Designing a nanobody against a Eubacteriales acyl carrier protein

This site on a Eubacteriales acyl carrier protein poses a mixed chemical problem: its helices display greasy isoleucine and methionine side chains right beside glutamates and aspartates. A binder has to cover the nonpolar surface without leaving charged groups cut off from water and unpaired. All structures and effects described here are computed predictions, assessed at the interface rather than measured.

Target sequence: MLEEKIKTILCEMQNINPKDITLKTNLIRDIEMSSIEVMNLCGIIEENFDVEILDEDIITIQTVEDIVSYVKGKMENIV

Starting nanobody: QVQLVESGGGLVQAGGSLRLSCAASGFRRIPFVQYWYRQAPGKEREWVAAISRSGSITEYADSVKGRFTISRDNAKNTVYLQMNSLKPEDTAVYYCYVELRDEYWGQGTQVTVSA

Numbering is sequential along each chain, not by an antibody scheme. Edits are always to the nanobody, and each mutant is compared with the working design, the best one so far.

1. Arg101→Asn + Glu103→Arg, both in CDR3, is predicted to strengthen binding. Arg101 only hydrogen bonds to the backbone of target Glu47, whereas Asn lies against that residue and hydrogen bonds to both it and target Asn48. Neither side chain at 103 makes a steady contact, though a positive charge may suit this acidic target. The credit can't be divided, and both edits enter the working design.

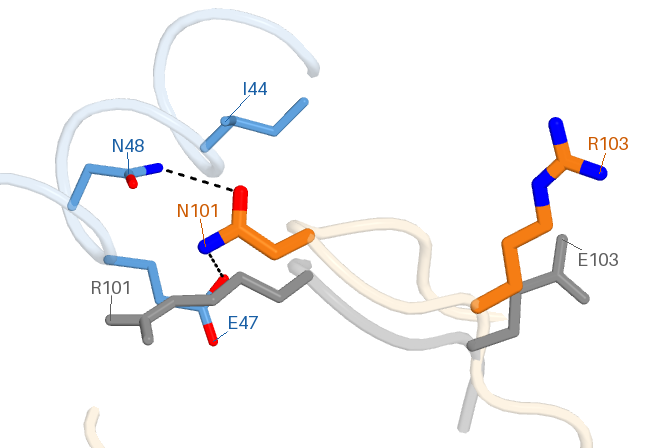
Arg101→Asn + Glu103→Arg near target Glu47 and Asn48, with old side chains gray, new ones orange and target residues blue. Dashes in these pictures mark polar contacts in a single prediction; the description keeps to bonds found in a majority of the models.

2. Arg28→Thr + Phe32→Arg + Asn101→Arg gives a large predicted loss, with no reliable placement of the nanobody. The edits remove CDR1 Arg28's salt bridge to target Asp50, Phe32's broad contact around target Gly43, and the Asn101 hydrogen bonds. Any of these could matter, and the working design stays.

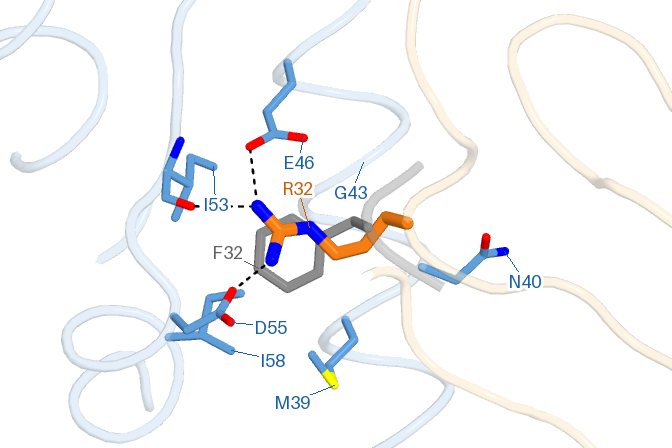
Phe32→Arg among target Met39, Gly43, Glu46 and Asp55.

3. Asn101→Leu is expected to be a weaker binder. Leu still touches target Glu47 and Asn48, but the hydrogen bonds are gone. Since the two side chains are similar in size, this edge of the site appears to prefer a polar partner. Asn stays.

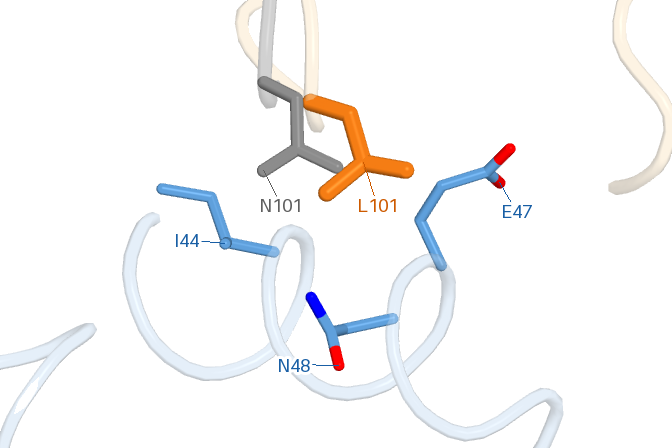
Asn101→Leu beside target Glu47 and Asn48.

4. Phe32→Arg + Glu99→Asn + Leu100→His is predicted to bind better. Arg32 keeps Phe's contact with target Met39, Gly43 and Ile58, and adds salt bridges to target Glu46 and Asp55 plus a hydrogen bond to the Ile53 backbone. In CDR3, Glu99 only grazes the target, while Asn99 rests on target Ile44 and forms a main-chain hydrogen bond to Asn40. His100 keeps Leu's contact with target Glu47 but loses Gly43. All three edits are carried forward, so Arg32 alone is unlikely to explain mutant 2.

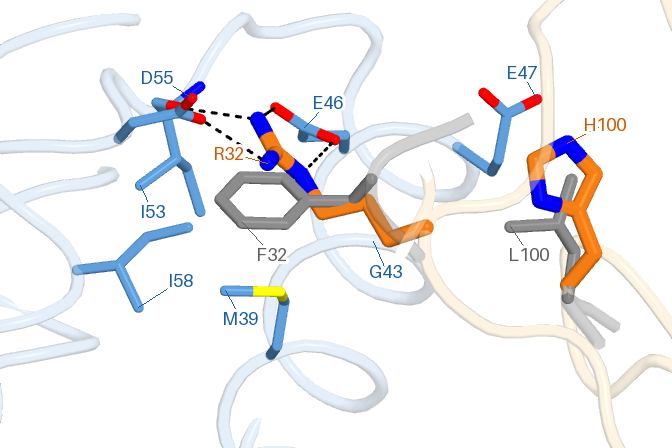
Phe32→Arg and Leu100→His with target Glu46, Glu47, Asp55 and Ile58.

5. Asn99→Gly is predicted to weaken binding greatly. The hydrogen bond to target Asn40 and the contact with Ile44 disappear, and nanobody Tyr35 loses its own bond to Asn40. Glycine probably leaves a gap and loosens the loop, so Asn is kept.

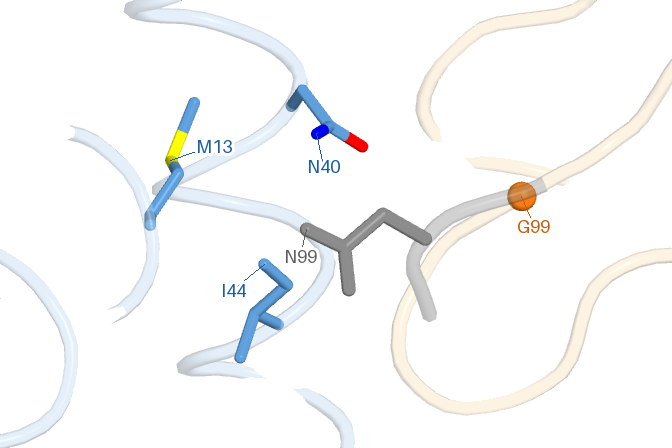
Asn99→Gly near target Met13, Asn40 and Ile44.

6. With Val33→Tyr + His100→Tyr + Arg103→Val, predicted binding is far weaker, and no dependable complex emerges. CDR1 Val33 sits against target Ile36, Met39 and Asn40, where a ring may not fit. His100's contact with target Glu47 is also at stake, as is the hydrogen bond Arg103 now makes to the target Glu12 backbone. The cause is uncertain, and nothing is kept.

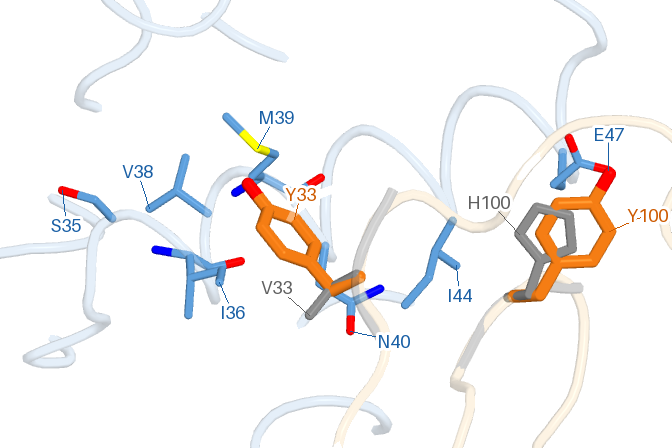
Val33→Tyr and His100→Tyr laid onto the earlier design's pose, near target Ile36, Met39, Asn40 and Glu47.

7. Asn99→Leu brings a large predicted loss. Leu touches target Asn40 and Ile44, but the main-chain hydrogen bond is lost, as it is with Gly. Filling the space seems insufficient: Asn may hold the loop in the shape that bond requires, and it stays.

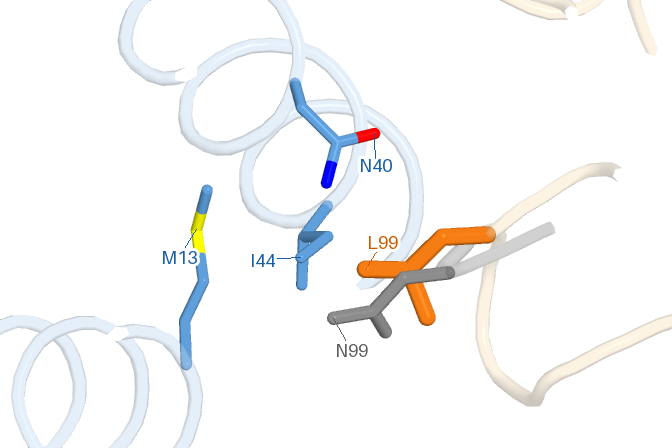
Asn99→Leu near target Met13, Asn40 and Ile44.

8. Arg32→Leu + Glu59→Phe is predicted to bind worse. Leu32 covers target Cys42, Gly43, Ile53 and Ile58 but cannot form Arg's salt bridges. In CDR2, Phe59 spreads over target Ser35, Ile36 and Met39 while giving up Glu's hydrogen bond to Ser34. The added nonpolar contact apparently fails to repay the lost polar bonds, and the pair is dropped.

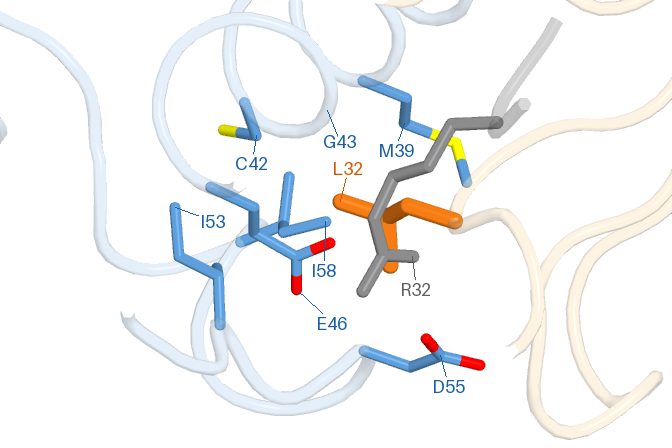
Arg32→Leu among target Cys42, Glu46, Ile53 and Asp55.

9. Arg32→Leu + Glu59→Ile + Asn101→Leu is expected to be a weaker binder. The salt bridges to target Glu46 and Asp55 and the hydrogen bond to Ser34 are again lost, with Ile59 touching the same residues Phe did. Leu101 simply maintains contact with target Glu47. A greasier surface again seems a poor trade, so the working design is unchanged.

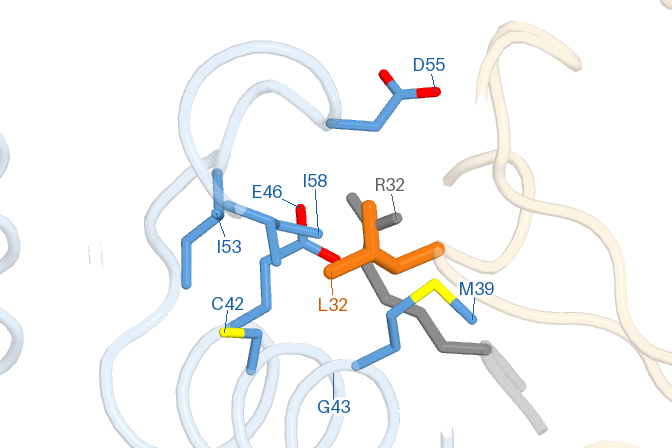
Arg32→Leu with target Gly43, Glu46, Asp55 and Ile58.

10. Val33→Ile + Ser52→Tyr is predicted to bind far worse, and its position on the target is unresolved. Val33 already meets target Ile36 and Met39, which CDR2 Ser52 only brushes. Enlarging both side chains may crowd that helix, although this remains a guess. Neither edit is kept.

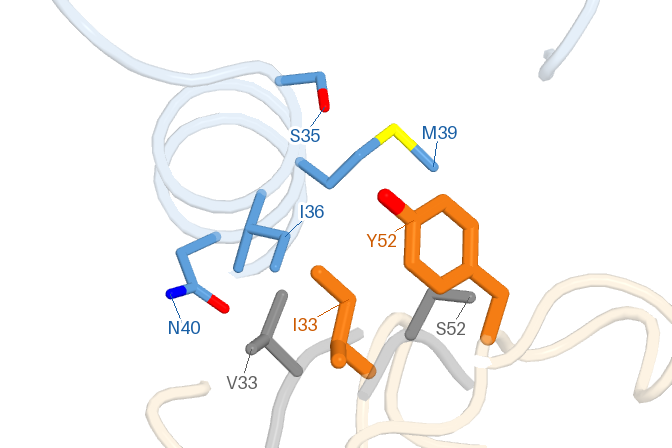
Val33→Ile + Ser52→Tyr near target Ile36, Met39 and Asn40.

11. Arg32→Tyr is predicted to weaken binding sharply. Tyr touches target Met39, Glu46 and Ile58 and hydrogen bonds to Asp55, but loses both salt bridges and the bond to the Ile53 backbone. Nanobody Asn99 and Glu59 also lose their hydrogen bonds. This single edit suggests that a neutral ring cannot replace Arg's charge and flexible reach, so Arg stays.

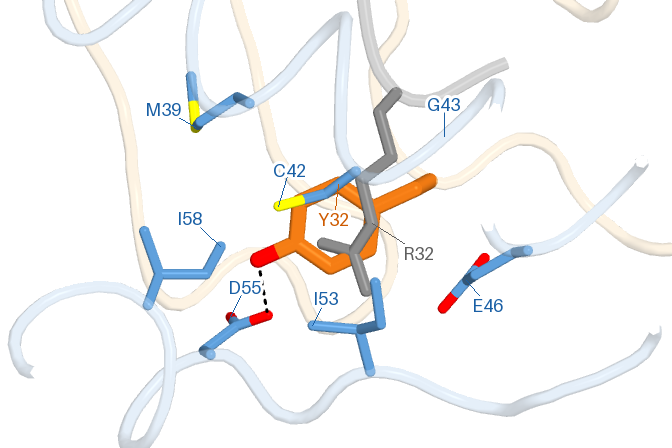
Arg32→Tyr among target Met39, Glu46, Asp55 and Ile58.

12. For Arg32→Phe + Val33→Tyr, the result is a large predicted loss with no trustworthy binding arrangement. Phe cannot pair with target Glu46 and Asp55, yet the starting design docks with it. That casts suspicion on fitting Tyr33 against target Met39, without isolating it. Both edits are discarded.

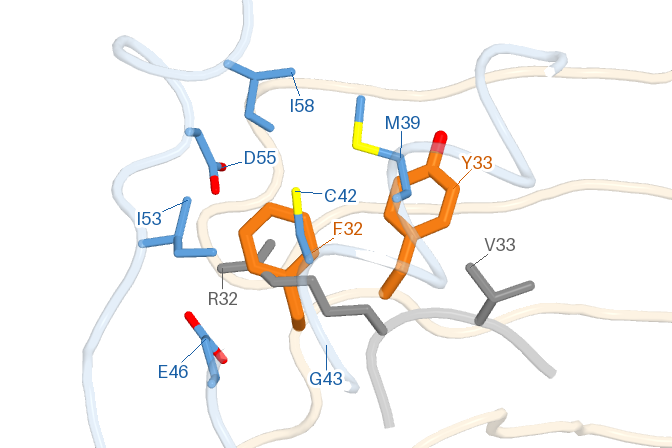
Arg32→Phe + Val33→Tyr with target Met39, Gly43, Glu46 and Asp55.

13. Arg32→Asn + Tyr35→Trp + Ile57→Arg is expected to be a much weaker binder. Asn32 hydrogen bonds to the target Met39 backbone but no longer reaches Glu46 or Asp55. Trp35 in CDR1 touches target Asn40 without Tyr's hydrogen bond, and Arg57 in CDR2 keeps target Met39 but loses Ile36. The losses probably add up, and none of the edits is kept.

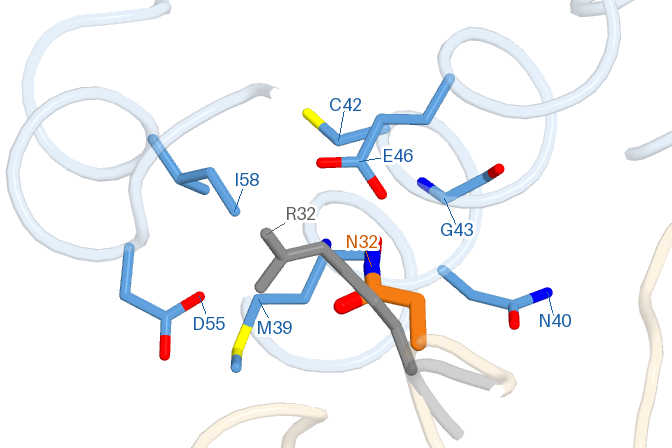
Arg32→Asn near target Met39, Gly43, Glu46 and Asp55.

14. Predicted binding is far weaker for Ala50→Gln + Ser52→Met + Glu59→Asp, which yields no credible docked model. All three CDR2 positions face target Ile36. Gln and Met may crowd it, while the shorter Asp may miss Glu's hydrogen bond to target Ser34. The working design stands.

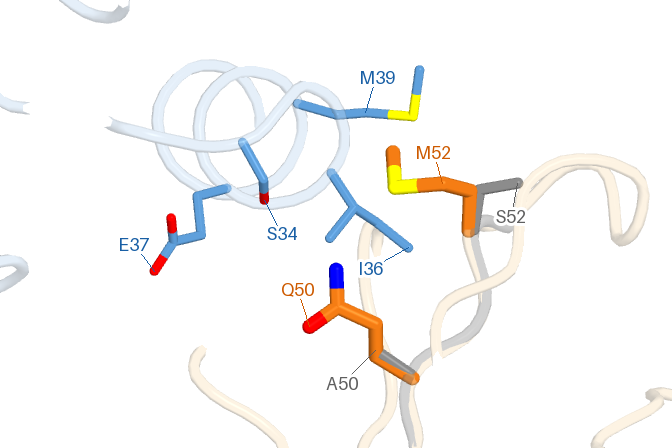
Ser52→Met and Ala50→Gln laid onto the earlier design's pose, near target Ser34, Ile36 and Met39.

15. Val33→Ser + Asn99→Leu + Arg103→Val is predicted to bind much worse, with its placement left in doubt. Leu99 is already costly alone, and Val103 lacks the side chain that bonds to target Glu12. Little can therefore be concluded about Ser33, and the set is dropped.

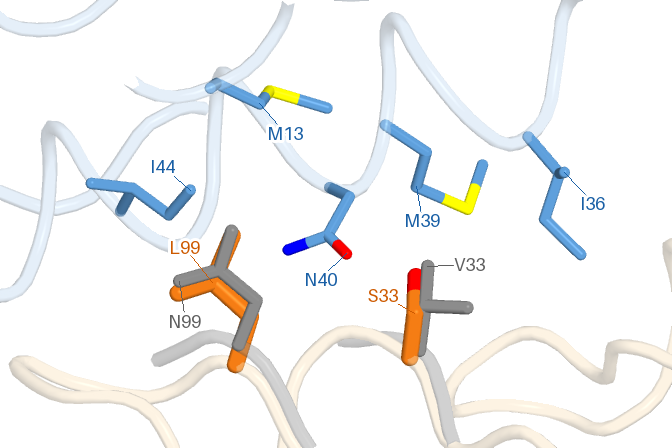
Asn99→Leu and Val33→Ser laid onto the earlier design's pose, near target Met39, Asn40 and Ile44.

16. Val33→Ala gives a predicted gain. Ala keeps Val's contact with target Asn40 and gives up Ile36 and Met39. Meanwhile, nanobody Arg32 gains contact with target Cys42, and Glu59 gains hydrogen bonds to the backbone of target Ser35 and Ile36. The smaller side chain may let its neighbors settle closer, consistent with the predicted losses for mutants carrying Ile or Tyr here. The edit is kept.

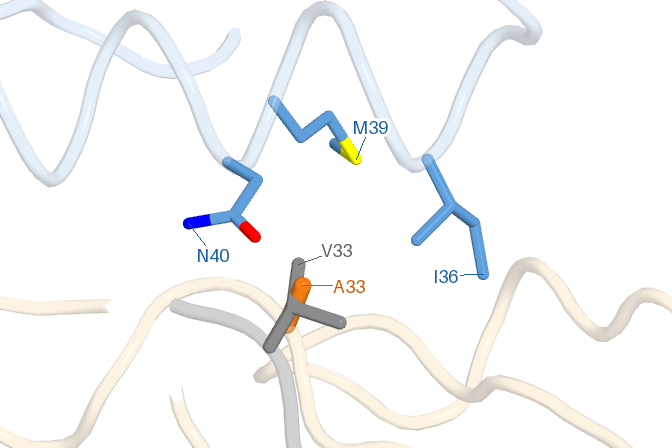
Val33→Ala beside target Ile36, Met39 and Asn40.

Mutant 16 is the best design overall, carrying Phe32→Arg + Val33→Ala + Glu99→Asn + Leu100→His + Arg101→Asn + Glu103→Arg. Its interface is modelled with confidence, and it is expected to be a much stronger binder than the starting nanobody.

Final nanobody: QVQLVESGGGLVQAGGSLRLSCAASGFRRIPRAQYWYRQAPGKEREWVAAISRSGSITEYADSVKGRFTISRDNAKNTVYLQMNSLKPEDTAVYYCYVNHNDRYWGQGTQVTVSA

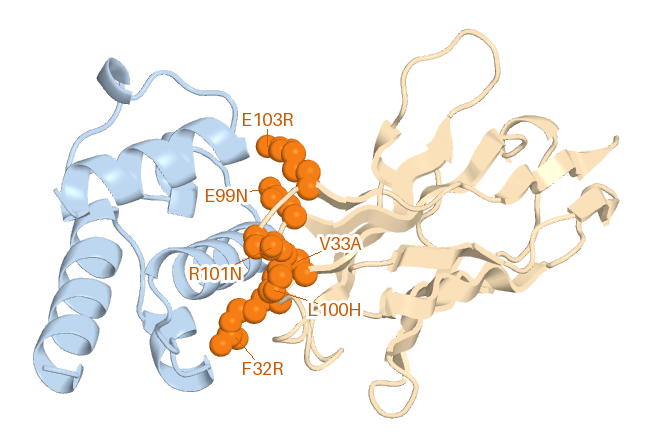
The whole final complex, with the target pale blue, the nanobody pale orange and side chains that differ from the start as orange spheres.

Against this target, the predictions favor a close fit held by well-placed polar groups. The clearest preferences are Arg at nanobody position 32, whose aliphatic stem crosses nonpolar surface while its tip pairs with target Glu46 and Asp55; Asn at 99, against target Asn40 and Ile44; and a small Ala at 33. Polar Asn is also preferred to Leu at 101, beside target Glu47.

The supporting positions are less directly tested. Nanobody Arg29 pairs with target Glu47 and Asp50, Tyr35 hydrogen bonds to target Asn40, Glu59 to target Ser34, and Arg103 to the target Glu12 backbone. Nanobody Ala50 and Ile57 supply nonpolar cover for target Ile36. The predictions argue against neutral replacements at 32, Gly or Leu at 99, and trading polar bonds for hydrophobic contact. More tentatively, they discourage added bulk at 33, 50 and 52.